Researcher: The target is a YbjQ family protein from an unclassified Streptomyces: MSPTRAEKKERQLREQQLKEAYSAHTGFYSATLDAPPHPHTALGLAVGGQQLSAIEAVVSMQAYARARGADGVLGVSICSVPTIPASFVAYGTAVKWAEQAEEE

The starting nanobody, numbered sequentially, is: QVQLQESGGGLVQPGGSLRLSCAASGSISSIFAVGWYRQAPGKQREPVAISVLSGDTYYAEPVKGRFTISRDNAQNKVYLQMNSLKPEDTAVYYCWLYNYSRNRESWGQGTQVTVSS

This is the structural model for those sequences.
């Protein structure tokens, strides 16, 4: 079954957004690292919603974490989900950077 | 650069409702994340609600079940329906969007919400 003109244009726009996103740095920290770059407190699991692209999955996970007050997500993994078309879920450990807020 | 302007703030009694609107100067249909933050006097700005491109929504714990974010891509607007308002919801509310590909945030100027008897 061939895509309609509208479906083709929507796919092209989404693909362009993904290319731009992959070439940019985010302001919110996310990494696959096992060793965190800063002292931190773990807030728990961050799990994004199922999305049609890996970057949207990462953004969804980041939105989940942001809403809980996180500064970043460590140990990020991206899973593919066998739907048609394929979809993705991202998850990791939401963290808040440990700050020496006050000396005691 | 997309400019954001909030409206709909004001004074309301506890238990009341308000609906905030945010008008964007450009298209938000391709913006990966839009949302609302708030800042009370003497506190850091904190997230309230975020909507991602797919339509999934995420809420800060204190507002879950009471606040609803929505977006209207055709009109380039983002909304926050606030129900069952409490004095601790008193803050300046900021519209926010995140352009992931440019790693840039855009903020509105803020609208004051005051919940007091």
């Amino acid at each position: 079954m061939s895509p309609t003109r509208a479906e083709k244009k929507e796919r092209q726009l989404r693909e362009q957004q993904l290319k731009e996103a992959y070439s940019a740095h985010t302001g919110f920290y996310s990494a696959t690292l096992d060793a965190p770059p800063h002292p931190h407190t773990a807030l728990g699991l961050a799990v994004g919603g199922q999305q049609l692209s890996a970057i949207e999955a990462v953004v969804s996970m980041q939105a989940y974490a942001r809403a809980r007050g996180a500064d970043g997500v460590l140990g990020v993994s991206i899973c593919s989900v066998p739907t048609i078309p394929a979809s993705f879920v991202a998850y990791g450990t939401a963290v808040k950077w440990a700050e020496q807020a006050e000396e005691e | 650069q997309v400019q954001l302007q909030e409206s709909g703030g004001g004074l309301v009694q506890p238990g009341g409702s308000l609906r905030l609107s945010c008008a964007a100067s450009g298209s938000i249909s391709s913006i990966f994340a839009v949302g609302w933050y708030r800042q009370a006097p003497g506190k850091q700005r904190e997230p309230v609600a975020i909507s991602v491109l797919s339509g999934d929504t995420y809420y800060a714990e204190p507002v879950k079940g009471r606040f609803t974010i929505s977006r209207d891509n055709a009109q380039n607007k983002v909304y926050l329906q606030m129900n069952s308002l409490k004095p601790e919801d008193t803050a300046v509310y900021y519209c926010w969007l995140y352009n992931y590909s440019r790693n840039r945030e855009s903020w509105g100027q803020g609208t004051q919400v005051t919940v007091s008897s």

Modeller: Every structure and binding outcome here is a prediction from modelled complexes, not a measurement.

Researcher: What does Tyr100→Leu do in the binder's CDR3?

Modeller: Predicted affinity decreases sharply. Tyr100 rests against the target's Thr26, Ile55 and Val59, whereas the leucine design has no reliable placement. In this arrangement, a shorter hydrophobic side chain apparently cannot replace the ring.

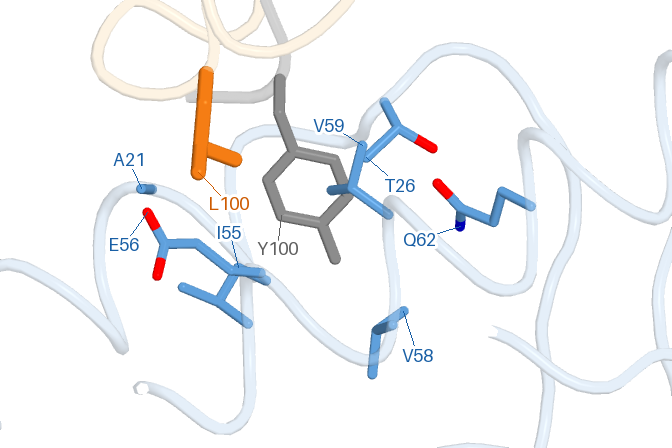
Tyr100→Leu near target Thr26, Ile55 and Val59, with the old side chain gray, the new one orange and target residues blue. These views use one predicted model apiece and draw its polar contacts as dashes; some don't hold up in repeat predictions, and the text doesn't count them.

Researcher: And Ser54→Thr, in CDR2?

Modeller: It is predicted to destabilize the complex greatly. Ser54 hydrogen-bonds to Gln51 in a target loop. Threonine keeps a hydroxyl, yet the binding mode becomes uncertain, suggesting little room for its extra methyl group.

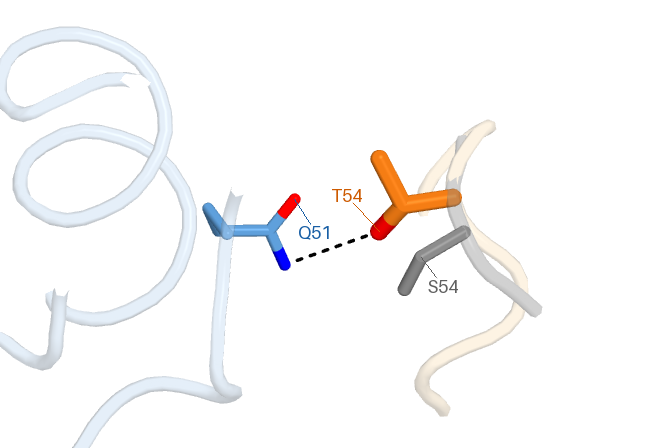
Ser54→Thr beside target Gln51.

Researcher: How does Tyr58→Gln fare, also in CDR2?

Modeller: Predicted affinity decreases steeply. Tyr58 hydrogen-bonds to the target's Ser60 and Gly49 backbone while lying against helical Ala63 and Tyr64. Glutamine gives no dependable pose, perhaps because it offers polarity without a broad, rigid ring.

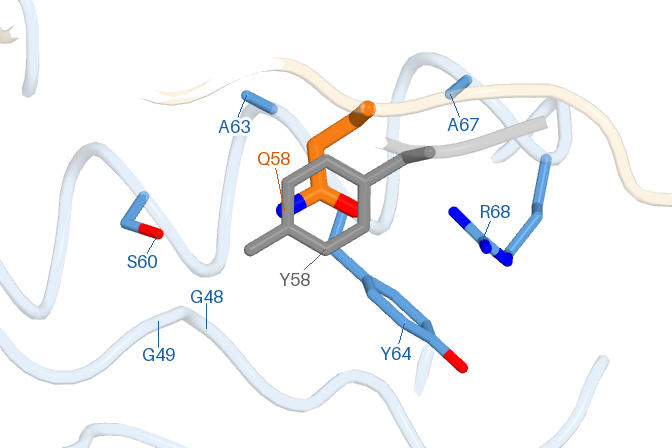
Tyr58→Gln near target Gly49, Ser60, Ala63 and Tyr64.

Researcher: What about Ser54→Ile?

Modeller: Predicted affinity decreases, though less drastically than with threonine. Isoleucine's side chain cannot hydrogen-bond to target Gln51, and the binder's placement is again unsettled. The contacts don't explain why it costs less.

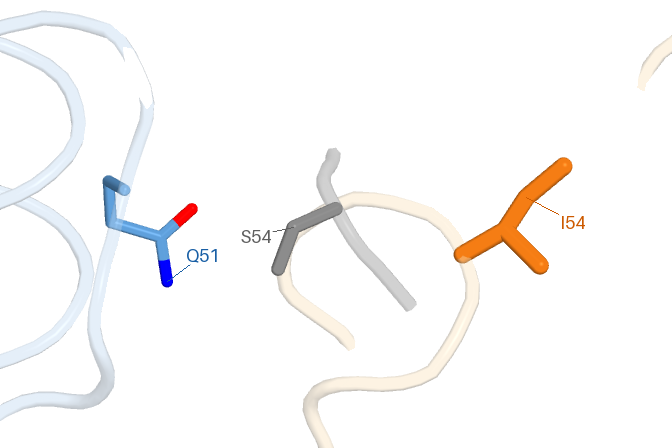
Ser54→Ile beside target Gln51, with the variant laid onto the earlier pose.

Researcher: What happens with Ser54→Leu + Tyr58→Phe + Tyr100→His?

Modeller: Together they are predicted to destabilize the complex severely, and no credible pose emerges. Both CDR2 edits remove hydrogen-bonding hydroxyls, while histidine shrinks the CDR3 ring. Their individual costs cannot be separated.

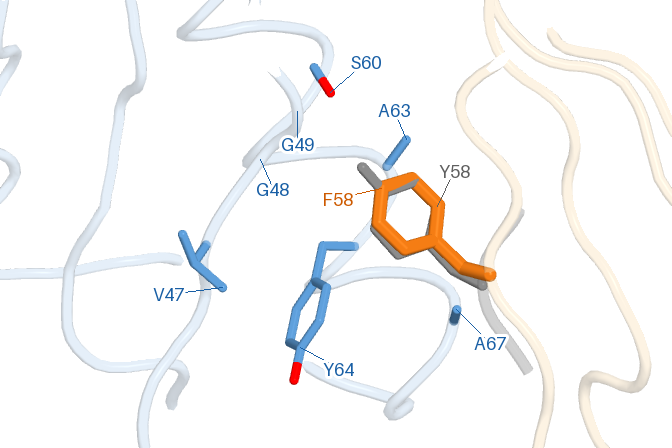
Tyr58→Phe, one of the combined edits, near target Gly49, Ser60, Ala63 and Tyr64.

Researcher: And Tyr58→Glu?

Modeller: There is a large decrease in predicted affinity, with no well-defined pose. Like glutamine, glutamate lacks the ring that covers target Ala63 and Tyr64, and its charge probably suits that surface poorly.

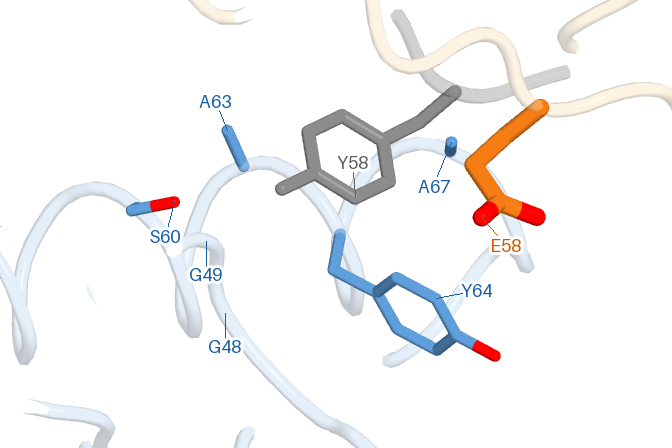
Tyr58→Glu near target Gly49, Ser60, Ala63 and Tyr64.

Researcher: What does Tyr98→Phe do in CDR3?

Modeller: It is predicted to destabilize the complex substantially. Tyr98 touches target Thr26 and hydrogen-bonds to the Gly27 backbone. Removing its hydroxyl leaves the placement doubtful, so a purely nonpolar ring seems unsuitable in this design.

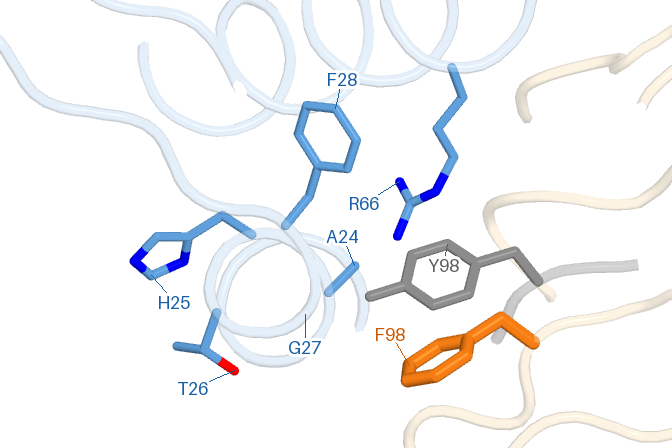
Tyr98→Phe near target Thr26 and Gly27.

Researcher: How about Leu53→Arg, in CDR2?

Modeller: Predicted affinity increases, making this the running best. Leu53 only grazes target Glu56, whereas the long, positive arginine forms a salt bridge with it, the likely source of the gain. Meanwhile, the binder's Tyr100 trades target Val59 for Ala24, and its Asn103 loses packing against His25 and Thr26.

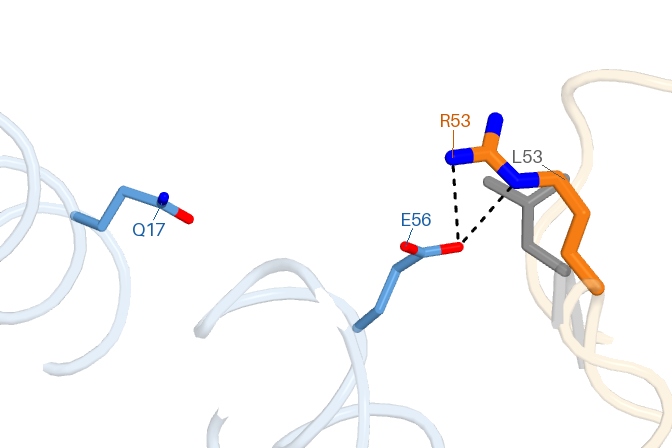
Leu53→Arg near target Gln17 and Glu56.

Researcher: Keeping Arg53, what does Tyr59→Asn do in CDR2?

Modeller: Predicted affinity is essentially unchanged, so the running best stands. Either side chain merely brushes target Ala67. Some CDR3 contacts rearrange, including the loss of binder Tyr98's hydrogen bonds to the target backbone, with no net effect.

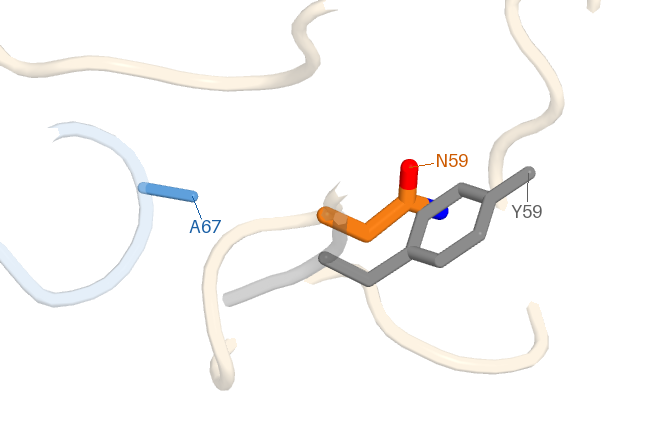
Tyr59→Asn beside target Ala67.

Researcher: And Tyr58→Gln with Arg53 present?

Modeller: Again, predicted affinity decreases sharply and the pose is unreliable. The added salt bridge apparently cannot compensate for tyrosine's packing and hydrogen bonds.

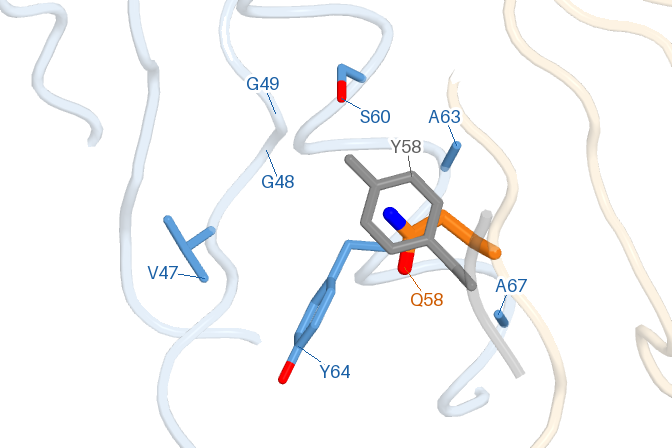
Tyr58→Gln near target Val47, Gly49, Ser60, Ala63 and Tyr64.

Researcher: What about Tyr59→Phe?

Modeller: The complex is predicted to be about as stable as before, and the edit is not kept. Phenylalanine also hardly reaches target Ala67, consistent with a tolerant position at the rim.

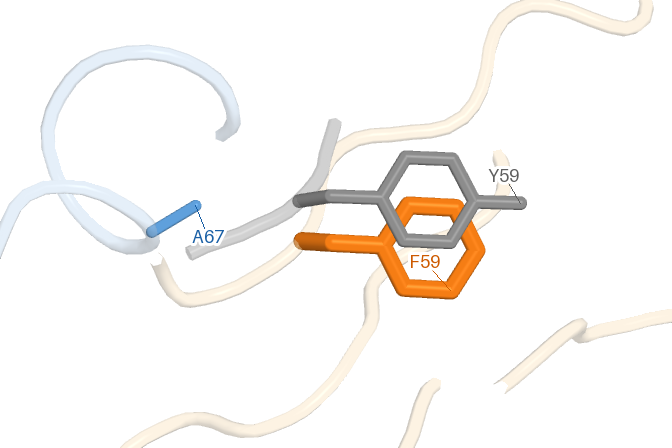
Tyr59→Phe beside target Ala67.

Researcher: How does Phe32→Leu fare in CDR1?

Modeller: It is predicted to stabilize the complex and joins Arg53 in the running best. Leucine keeps contact with target Glu56 and Val59 but gives up Ile55. The binder's Tyr100 regains Val59, while its Tyr98 loses Thr26 and Gly27. A smaller hydrophobic side chain may let the loops settle better, though the contacts alone don't establish that.

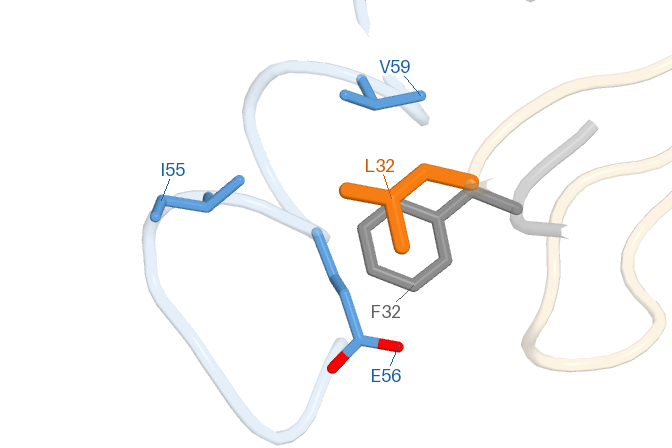
Phe32→Leu near target Ile55, Glu56 and Val59.

Researcher: What about Ala33→Phe in CDR1 + Ser54→Tyr + Glu105→Asn in CDR3?

Modeller: Predicted affinity decreases greatly, with no convincing placement. Large rings replace Ala33, which skims target Val59, and Ser54, which bonds to Gln51. Asparagine also removes the charge behind Glu105's salt bridge to target Arg66. Crowding or lost attraction could be responsible.

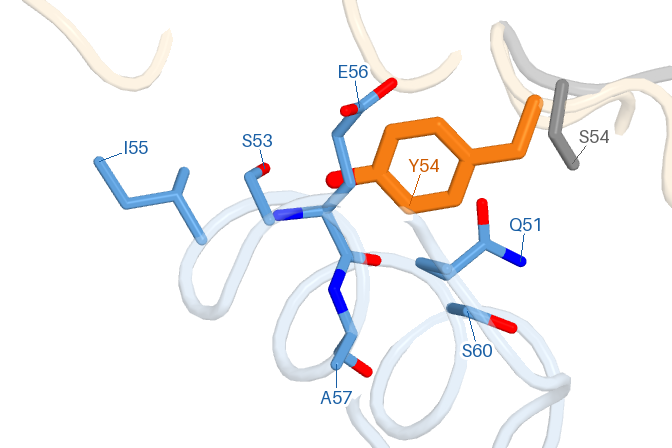
Ser54→Tyr, one of the combined edits, near target Gln51, Glu56 and Ser60, with the variant laid onto the earlier pose.

Researcher: And Leu32→Pro?

Modeller: It is predicted to destabilize the complex markedly. The binder shifts, and where leucine sits against target Glu56 and Val59, proline scarcely reaches Val59. Its constrained backbone may also distort CDR1.

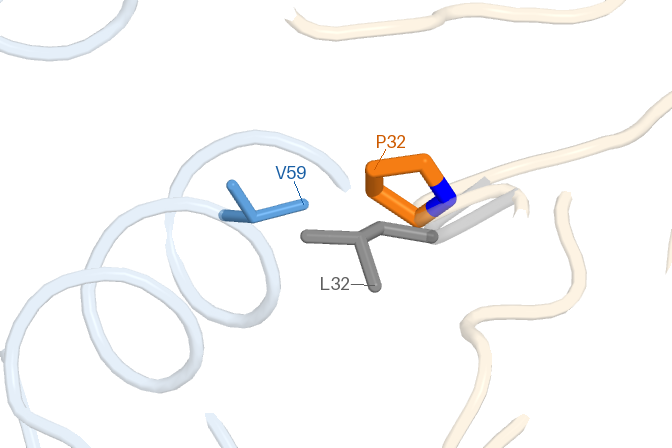
Leu32→Pro near target Val59, with the old binder laid onto the new pose.

Researcher: What does Asp56→Asn do in CDR2?

Modeller: Predicted affinity decreases steeply. Both side chains hydrogen-bond to target Gln51. The binder's Tyr98 recovers Thr26 and Gly27, while its Tyr100 loses Val59. These changes don't explain so large a drop, although the negative charge may matter.

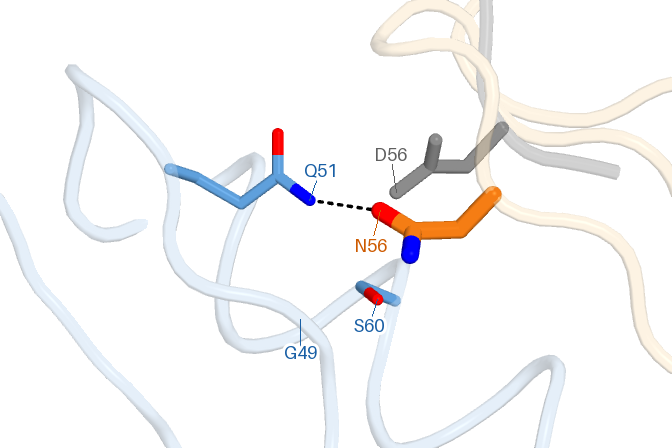
Asp56→Asn near target Gly49, Gln51 and Ser60.

Researcher: What happens with Leu32→Val + Ala33→Ile + Tyr98→Asp?

Modeller: The combination is predicted to stabilize the complex and becomes the running best. The pose shifts: binder position 32 moves from target Glu56 and Val59 to Glu20 and Ala24, while Ile33 packs against Val59, which alanine hardly reaches. Asp98 forms a salt bridge with target Arg66, where tyrosine makes only glancing contact.

The binder's Arg53 exchanges its Glu56 salt bridge for a hydrogen bond to the Gln17 backbone, and its Tyr100 leaves Ile55 and Val59. Binder Pro47 and Ile50 gain target Gly69 and Ala67, respectively. Both hydrophobic fit and charge pairing may help, but no single edit can be credited.

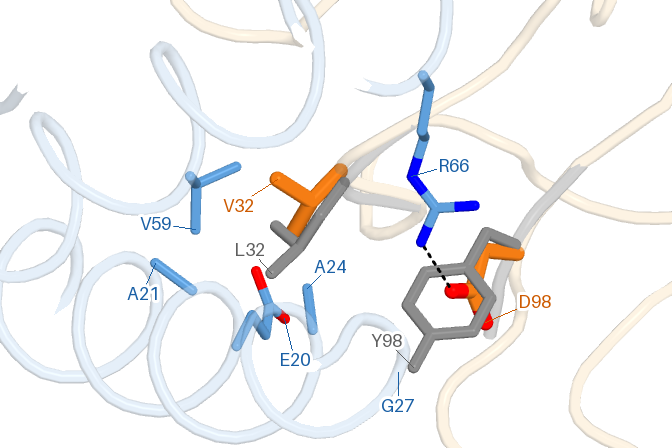
Leu32→Val + Tyr98→Asp near target Glu20, Ala24, Val59 and Arg66, with the old binder laid onto the new pose.

Researcher: With those edits kept, what does Tyr100→Asn do?

Modeller: Predicted affinity increases, giving a new running best. Tyr100 now lies against the target helix at Glu20, Ser23 and Ala24. Asparagine keeps the latter two, and binder Arg104 gains a hydrogen bond to target Thr26. A compact polar side chain may suit these new surroundings, whereas leucine is poorly tolerated in the starting pose, where the ring covers hydrophobic residues.

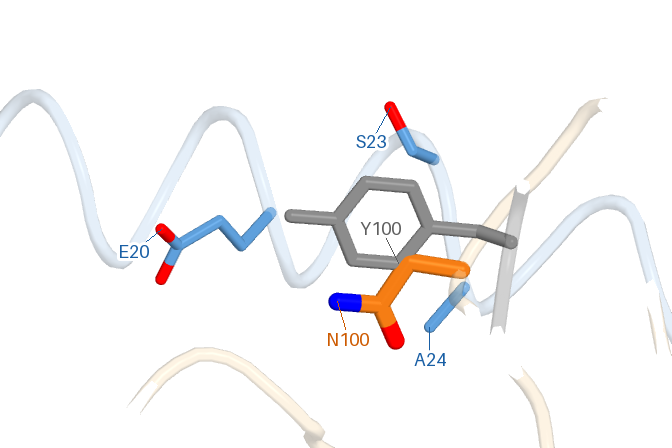
Tyr100→Asn near target Glu20, Ser23 and Ala24.

Researcher: Which design is best overall?

Modeller: The one carrying Phe32→Val + Ala33→Ile + Leu53→Arg + Tyr98→Asp + Tyr100→Asn. Its predicted affinity is far above the start's, and its interface is confidently modelled.

Its sequence is: QVQLQESGGGLVQPGGSLRLSCAASGSISSIVIVGWYRQAPGKQREPVAISVRSGDTYYAEPVKGRFTISRDNAQNKVYLQMNSLKPEDTAVYYCWLDNNSRNRESWGQGTQVTVSS

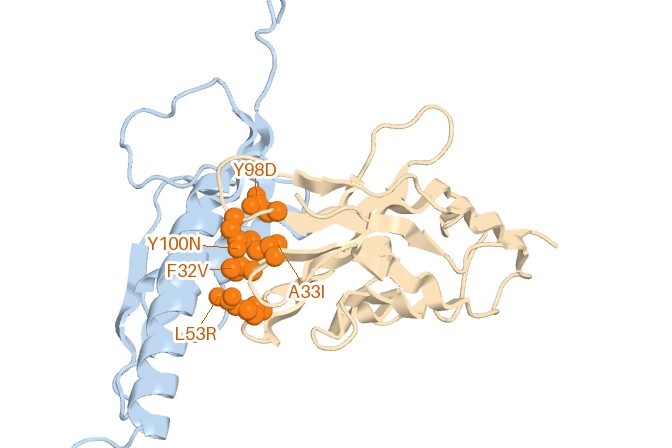
The final complex, with the target pale blue, the binder pale orange and side chains that differ from the start as orange spheres.

Researcher: What does this target want from a binder?

Modeller: The predictions favor a conserved CDR2 core: tyrosine at 58 for the target's Gly49, Ser60, Ala63 and Tyr64, a small serine at 54 for Gln51, and aspartate at 56 for Gln51 and Ser60. They also favor arginine at 53, which ends up paired with target Glu20 and bonded to the Gln17 backbone.

Around that core, the favored design places aliphatic Val32 against target Glu20 and Ala24, and Ile33 against Val59. Binder Pro47, Ile50 and Trp96 cover the helix around target Arg66. In the shifted pose, a compact polar Asn100 suits target Ser23 and Ala24, while Arg104 bonds to Thr26. Asp98 belongs to a beneficial combination, but its salt bridge is not among the final design's main contacts. Binder position 59 appears tolerant.

The predictions argue against enlarging Ser54, replacing Tyr58, neutralizing Asp56 or putting proline at 32. In the starting pose, they also disfavor phenylalanine at 98 and leucine at 100.